Sequence Variants of a Helical Minibinder against a Bacterial DUF2442 Domain-Containing Protein

The target was a DUF2442 domain-containing protein from Bacteria, and the sequence used may represent one domain of it. DUF denotes a domain of unknown function. Its sequence is as follows.

Target sequence: MLHLIKQINRVEPFKLNVLFNTGETKTVDLNQKLIDWSRSENSKFKDLLNPDYFMTVKLNTDLETVYWDNGIDFCPDSLYDWGK

The site combined helical, strand and loop residues. Trp37, Phe45, Tyr67 and Trp82 supplied aromatic surface, and Met1, Leu2 and Leu63 added aliphatic surface. Around these lay acidic residues (Asp73, Asp77 and Asp81) and two basic ones (Lys33 and Lys44). Such a surface could in principle accept both greasy and charged side chains.

The binder was a helical minibinder of 94 residues, which met the target mainly through helices 1 and 4, with a smaller contribution from helix 2.

Starting design: MSLLKFKKVVRLFAKYQAYRIFGIFASDKNKIKKEVKKLDKYKANKILKNFKEEIVKIIKKYSNLEKKEGLKKAYDEIELFIQEKIDEVYISLQ

Here is the predicted structure of the unmutated complex.
Amino acid sequence: MLHLIKQINRVEPFKLNVLFNTGETKTVDLNQKLIDWSRSENSKFKDLLNPDYFMTVKLNTDLETVYWDNGIDFCPDSLYDWGK
Amino acid sequence: MSLLKFKKVVRLFAKYQAYRIFGIFASDKNKIKKEVKKLDKYKANKILKNFKEEIVKIIKKYSNLEKKEGLKKAYDEIELFIQEKIDEVYISLQ
């Protein structure tokens, strides 16, 4: 099933609690993903390891996905699979 | 086309290819194909040309694994590939 993010309920470093189009609410812990994916010198993922920057996450209501102003986003299907 | 929309198109294509290569029946398969086709007016085919070979290569790498494990590994690697390559490809299409 294709997932969409309907709402961001809570944000913590480095967790998102989100409502999916399925009606399910899940908490996604991104800490380890961000560490693993920020290994390149110029990785934009490094910005997200700053707690204050992580907290600036936004919802694009047209595309129904979360994103940061530096261009990083995550696929809603991945967030659903990673979430608990 | 915005960067976020561009990423969405590439991810939909990747999901379609994963279903095809893993031999998965999914009610979503035809819906995904229709969504990718609707994005043709946004130059989706041109965008996908730049990612197609590598996405398929990643999926095939894990296609011999147990289906659930293989898909998880493939999607994680595809997501990282998209995020690492997206700026270069996106700029080249402007």

All structures and binding outcomes discussed here were computed by models; none was measured in an experiment. Each variant was compared with the current lead, meaning the best design up to that point, which at first was the starting design.

1. The first variant carried L4V and D76N. In the current lead, binder Leu4 on helix 1 lay against target Asn60, Leu63, Tyr67 and Asp73, while binder Asp76 on helix 4 formed a salt bridge with target Lys33. The variant was much less likely to bind, by the model, and the starting design remained the lead. The binder could not be placed with confidence, so no new contacts could be read. Valine is smaller than leucine and may have filled the space at position 4 less well, but the two mutations were not separated.

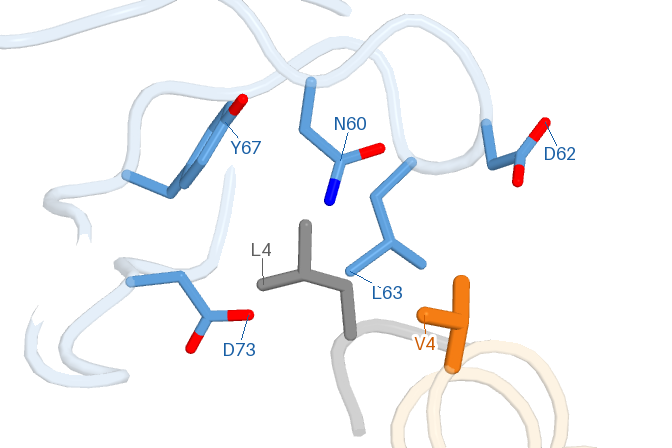
Close-up of L4V, with the old side chain in gray, the new one in orange and target residues Asn60, Asp62, Leu63, Tyr67 and Asp73 in blue. In every panel, a dashed line is a polar contact in that particular model; only those that persist from model to model count as bonds in the text.

2. The second variant combined K72R and E79S, both on helix 4. Binder Lys72 sat near target Lys33, a pairing of like charges. Binder Glu79 rested on target Trp37 and lay close to the acidic Asp73. The predicted effect was strongly negative, and the lead was unchanged. No reliable arrangement at the interface emerged. K72R preserved the positive charge, whereas E79S removed a negative charge and much of the side chain, so the loss at position 79 was possibly the more disruptive.

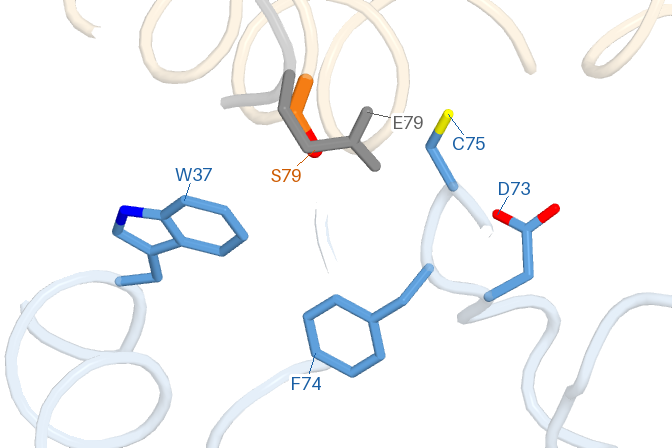
Close-up of E79S beside target residues Trp37, Asp73, Phe74 and Cys75.

3. K7Y and E79L were introduced together. Binder Lys7 on helix 1 formed a hydrogen bond to the backbone of target Gly71 and a salt bridge with Asp73; binder Glu79 again covered Trp37 near Asp73. The pair was predicted to be highly deleterious, and the starting design was retained. The modelled position of the binder was too uncertain to assign contacts. Tyrosine lacks the positive charge that lysine offered to Asp73, which plausibly contributed.

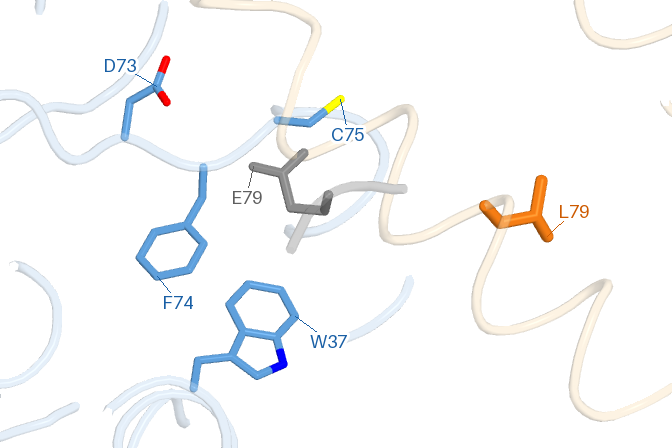
Close-up of E79L, laid onto the earlier design's pose, with target residues Trp37, Asp73, Phe74 and Cys75.

4. Here L4V was paired with K15R. Binder Leu4 had its contacts with Asn60, Leu63, Tyr67 and Asp73, and binder Lys15, also on helix 1, touched target Leu2 and formed a salt bridge with Asp77. The modelled interaction got weaker, and the variant was not carried forward. Arg15 kept the salt bridge with Asp77 but lost Leu2. Val4 touched only Asp62 and Leu63, although binder Asp76 gained contact with Trp82. The reduced reach of the smaller valine was a likely factor.

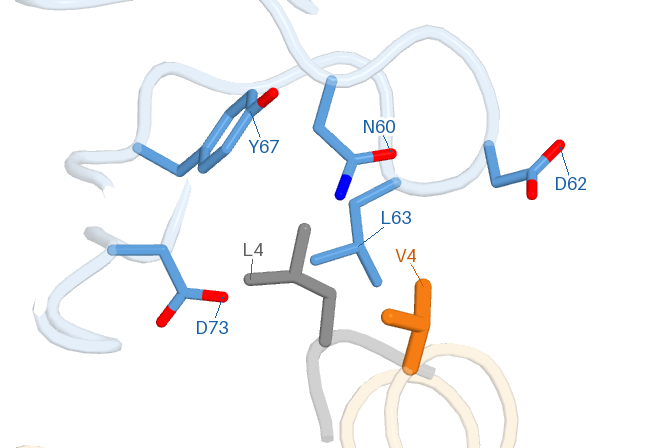
Close-up of L4V, from the variant that also carried K15R, with target residues Asn60, Asp62, Leu63, Tyr67 and Asp73.

5. The next variant held K5L and E79F. Binder Lys5 on helix 1 made only marginal contact with target Leu63, while binder Glu79 covered Trp37 and approached Asp73. By the model, this variant was far less likely to bind, so the starting design stayed in place. The predicted complex was again too uncertain for contacts to be described. Phenylalanine offered aromatic surface to Trp37 but no charge or hydrogen-bonding group, which may have suited this mixed environment poorly.

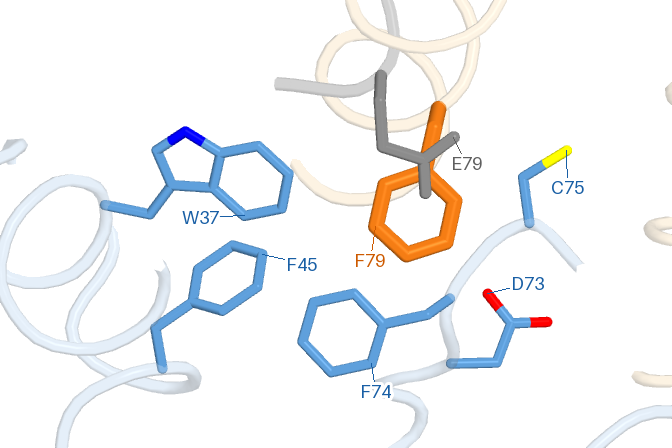
Close-up of E79F beside target residues Trp37, Phe45, Asp73, Phe74 and Cys75.

6. L4Y and D76I were tested together. Binder Leu4 occupied the patch formed by Asn60, Leu63, Tyr67 and Asp73, and binder Asp76 was paired with target Lys33. The combination was expected to reduce affinity greatly, and the lead did not change. No dependable contacts were available for either new residue. Isoleucine could not maintain a charge pairing with Lys33, which may have contributed, but the share of each mutation remained unknown.

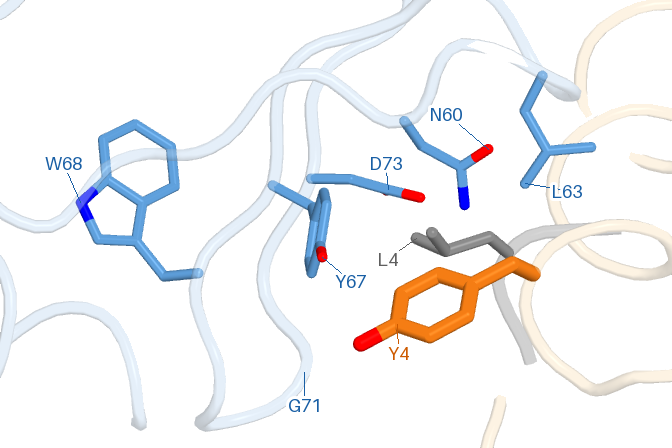
Close-up of L4Y beside target residues Asn60, Leu63, Tyr67, Trp68, Gly71 and Asp73.

7. This variant contained K31E and L80F. Binder Lys31 on helix 2 had no steady contact with the target, whereas binder Leu80 on helix 4 lay against target Trp37. The predicted effect was positive, and both mutations were carried into a new lead. Glu31 now touched Leu2, and Phe80 retained the contact with Trp37. The larger aromatic ring probably offered Trp37 a broader partner, though the contribution of K31E was not isolated.

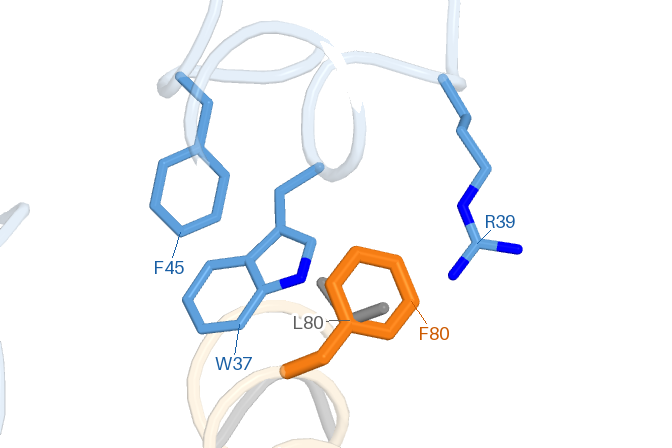
Close-up of L80F beside target residues Trp37, Arg39 and Phe45.

8. L4F and Y75R were added to that lead. Binder Leu4 touched Asn60, Leu63, Tyr67 and Asp73; binder Tyr75 on helix 4 had no steady target contact. The variant was more likely to bind, by the model, and became the current lead. Phe4 lay against Tyr67, Gly71 and Asp73, and Arg75 touched Asp77 and Ser78 while forming a salt bridge with Asp81. Binder Lys5 gained contact with Leu63, and Glu79 gained a hydrogen bond to the backbone of Cys75. Glu31 lost Leu2, and Asp76 lost its salt bridge with Lys33. The new positive charge beside acidic Asp81 was a plausible benefit, but L4F may have mattered as well.

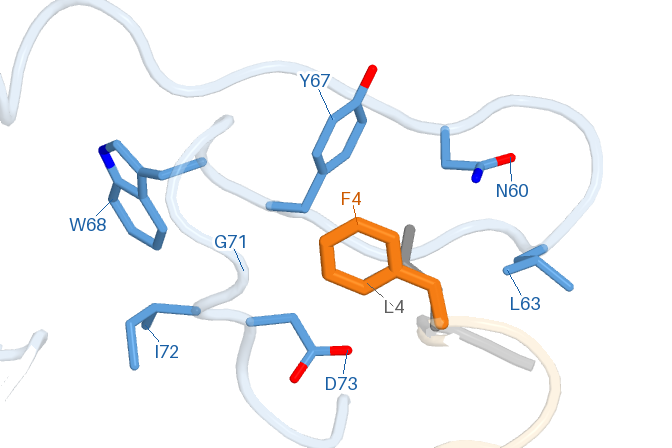
Close-up of L4F beside target residues Asn60, Leu63, Tyr67, Trp68, Gly71, Ile72 and Asp73.

9. F4V was now combined with R11S. Binder Phe4 covered Tyr67, Gly71 and Asp73, and binder Arg11 on helix 1 made a salt bridge with Asp73 and touched Cys75. The pair was predicted to be strongly deleterious; Phe4 and Arg11 were therefore kept. The interface could not be modelled with confidence. Serine has no charge with which to answer Asp73, a probable weakness, but F4V changed at the same time.

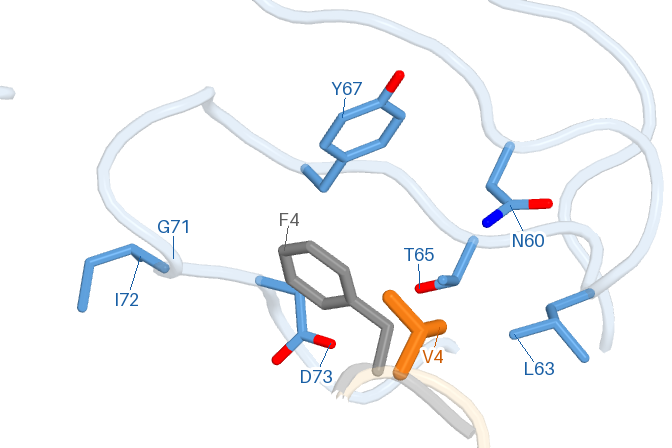
Close-up of F4V, from the variant that also carried R11S, with target residues Asn60, Leu63, Thr65, Tyr67, Gly71, Ile72 and Asp73.

10. K7Y returned, this time with L12I. Binder Lys7 held the backbone of Gly71 and paired with Asp73, while binder Leu12 on helix 1 rested on target Leu2. Affinity was expected to fall sharply, and the lead was unaltered. The new residues had no reliably modelled contacts. Since L12I exchanged one aliphatic residue for another of similar size, the lost positive charge at position 7 was the more evident chemical change, though not a proven cause.

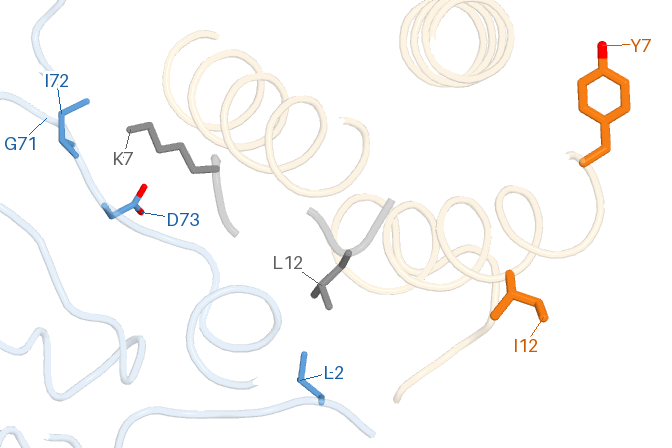
Close-up of K7Y and L12I, laid onto the earlier design's pose, with target residues Leu2, Gly71, Ile72 and Asp73.

11. Two acidic residues of helix 4 were replaced through E79T and D87N. Binder Glu79 touched Trp37, lay near Asp73 and made a hydrogen bond to the backbone of Cys75. Binder Asp87 formed a salt bridge with target Lys44. The modelled interaction became much weaker, so neither mutation was retained. Thr79 kept Trp37 but not the Cys75 hydrogen bond, and Asn87 made only slight contact with Lys44. Phe4 also shifted, gaining Leu63 but losing Gly71 and Asp73, and Lys5 lost Leu63. The removal of both negative charges may have loosened the polar contacts.

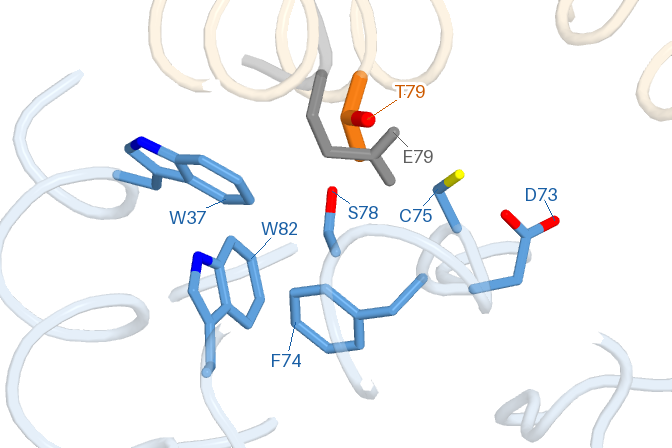
Close-up of E79T beside target residues Trp37, Asp73, Phe74, Cys75, Ser78 and Trp82.

12. E79L and F80L altered neighboring residues on helix 4. Binder Glu79 contacted Trp37 and the backbone of Cys75 close to Asp73, and binder Phe80 lay against Trp37. This variant was much less likely to bind, by the model, and the lead stood. Its uncertain placement left no contacts to interpret. Leucine at position 80 gave up the aromatic ring facing Trp37, which may have added to whatever cost E79L carried.

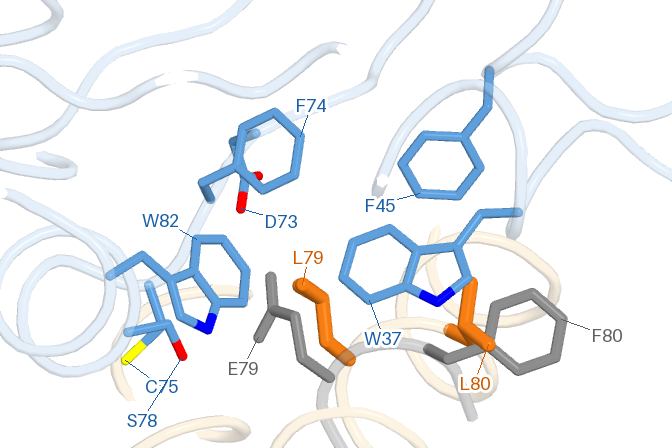
Close-up of E79L and F80L beside target residues Trp37, Phe45, Asp73, Phe74, Cys75, Ser78 and Trp82.

13. K5E and Q83N were then introduced. Binder Lys5 lay against Leu63. Binder Gln83 on helix 4 touched Phe45 and made hydrogen bonds to both the backbone and the side chain of Asp73. The two mutations together were predicted to be beneficial, and both entered the new lead. Glu5 kept Leu63. Asn83 touched Phe45 and Ile72 and retained the hydrogen bond to the Asp73 backbone, but not the one to its side chain. Elsewhere, Lys7 gained contact with Asp73, and Glu79 gained contact with Phe74 and a hydrogen bond to Ser78. The shorter amide probably remained polar enough for this spot, but the gain could not be assigned to either mutation.

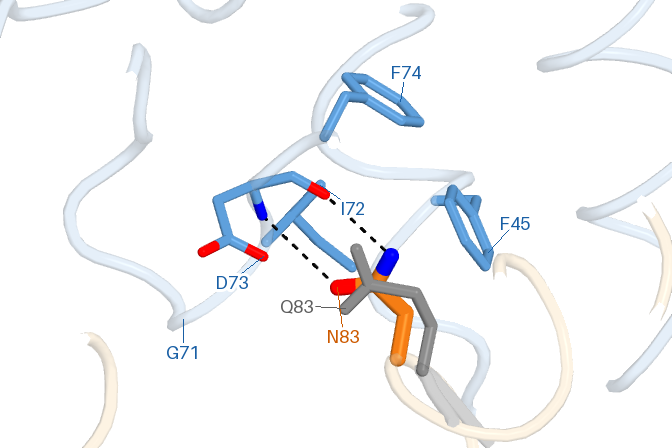
Close-up of Q83N beside target residues Phe45, Gly71, Ile72, Asp73 and Phe74.

14. K7H and L12F were placed on helix 1. Binder Lys7 made a hydrogen bond to the backbone of Gly71 and a salt bridge with Asp73; binder Leu12 touched Leu2. The predicted effect was severely negative, and the lead was preserved. Yet His7 still reached Gly71 and Asp73, and Phe12 still met Leu2. Glu31 and Glu79 even gained contacts with Leu2 and Cys75, respectively. The salt bridge was lost, plausibly because histidine is often uncharged, but this alone hardly explained so large a decline.

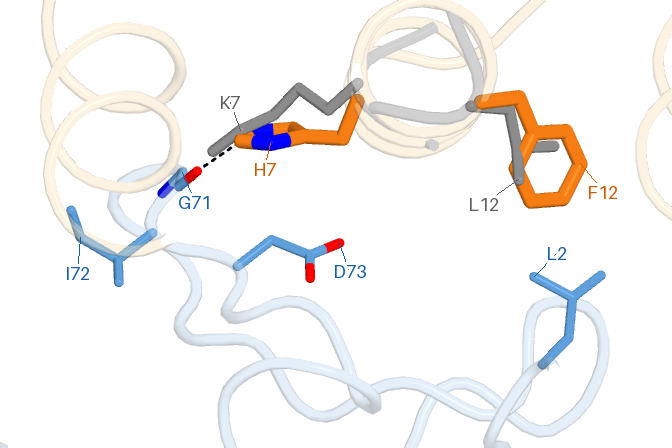
Close-up of K7H and L12F beside target residues Leu2, Gly71, Ile72 and Asp73.

15. D28E was combined with I47K. Binder Asp28 on helix 2 only grazed target Met1 and Leu2, and binder Ile47 on helix 3 had no steady target contact. The variant was expected to enhance affinity, and both mutations were carried forward. Glu28 touched Met1 and Leu2 and made a hydrogen bond to the backbone of Met1, while Lys47 remained without steady contact. The longer acidic side chain probably reached the target more readily; any effect of I47K was not explained by contacts.

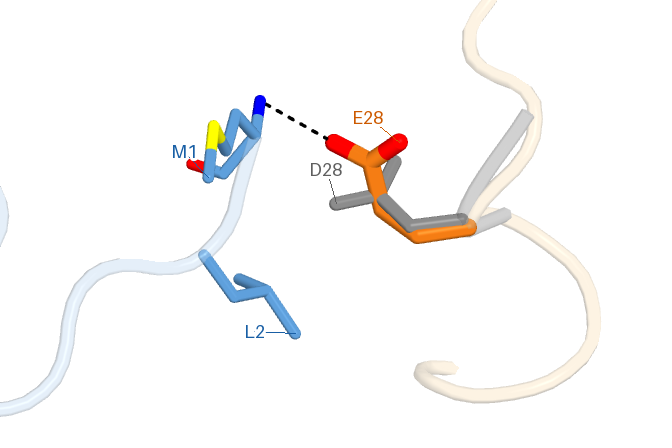
Close-up of D28E beside target residues Met1 and Leu2.

16. R11A and E28L came next. Binder Arg11 paired with Asp73 and touched Cys75; binder Glu28 held the Met1 backbone and lay against Met1 and Leu2. Together they were predicted to be deleterious, and Arg11 and Glu28 were retained. Ala11 scarcely reached Cys75, and Leu28 had no steady target contact, although Glu79 gained Cys75. Alanine's lack of charge and small size likely cost the interaction with Asp73.

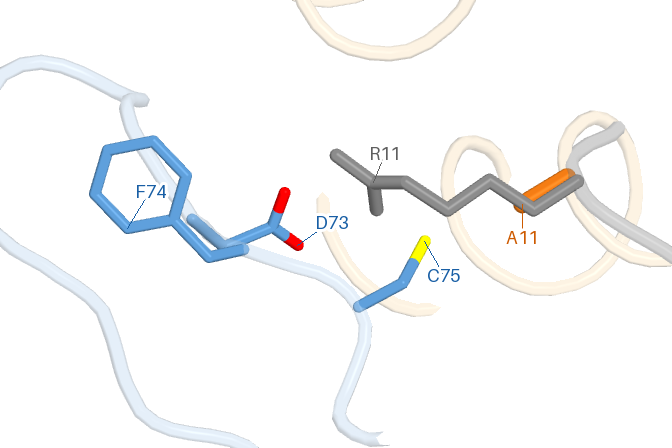
Close-up of R11A beside target residues Asp73, Phe74 and Cys75.

17. F4V was tested again, now with D87E. Binder Phe4 covered Tyr67, Gly71 and Asp73, and binder Asp87 formed its salt bridge with Lys44. By the model, binding became far less likely, and the lead was kept. Glu87 preserved the salt bridge, but Val4 touched Asp62 and Leu63 instead of the former patch, and Glu5 lost Leu63. The smaller side chain at position 4 was the likelier cause, since the charge at position 87 was maintained.

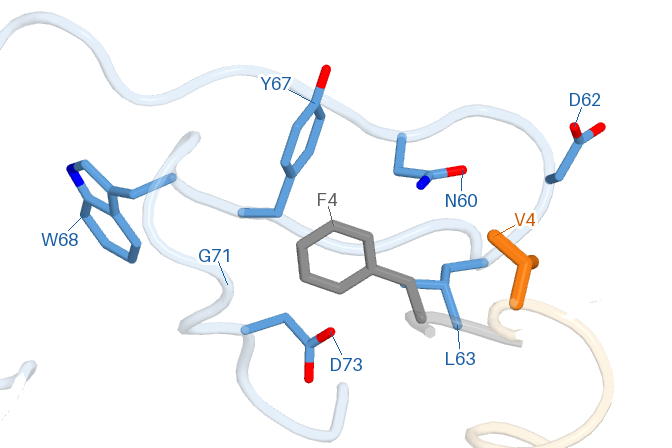
Close-up of F4V, from the variant that also carried D87E, with target residues Asn60, Asp62, Leu63, Tyr67, Trp68, Gly71 and Asp73.

The lead from variant 15 was therefore the best design overall. It was much more likely to bind than the starting design, by the model, and its predicted interface was confident.

Final design: MSLFEFKKVVRLFAKYQAYRIFGIFASEKNEIKKEVKKLDKYKANKKLKNFKEEIVKIIKKYSNLEKKEGLKKARDEIEFFINEKIDEVYISLQ

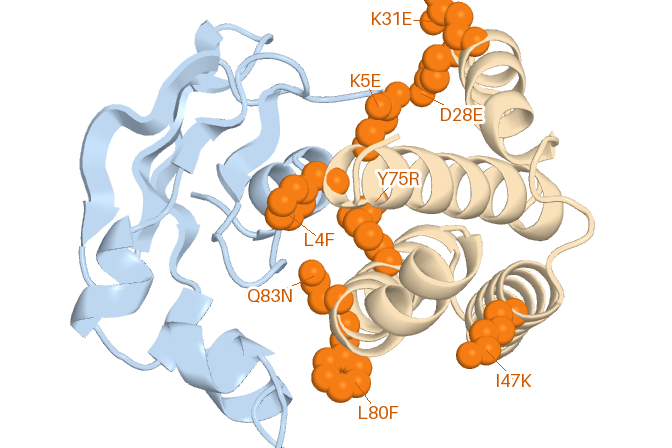
The whole final complex, with the target in pale blue, the binder in pale orange and the side chains that differ from the start shown as orange spheres.

Taken together, the predictions favored a binder that set aromatic residues against the target's greasy patches and matched charges around them. At binder position 4, a large side chain suited the patch around Tyr67, Gly71 and Asp73: Phe appeared in an improved variant, while every variant with Val declined. Tyr also failed there, but alongside D76I. At position 80, Phe suited Trp37 and, in the final model, Phe45.

Positively charged residues were favored opposite the target's acids. Lys7 and Arg11 both served Asp73, and no replacement tried at either position was predicted to help. Lys15 paired with Asp77, and Arg75 with Asp81. Glu79 was best left alone: Ser, Thr, Leu and Phe all accompanied large predicted losses, even though Glu sat near acidic Asp73. Its contacts with Trp37, Ser78 and the Cys75 backbone suggested a need for both reach and polarity. Asn was accepted at position 83, and Glu at position 28, where it met Met1 and Leu2. An acidic residue at position 87 could pair with Lys44.

The predictions thus advised against shrinking position 4, removing positive charge near Asp73 or making position 79 purely greasy. These lessons remain provisional, because every variant carried two mutations and no single effect was fully isolated.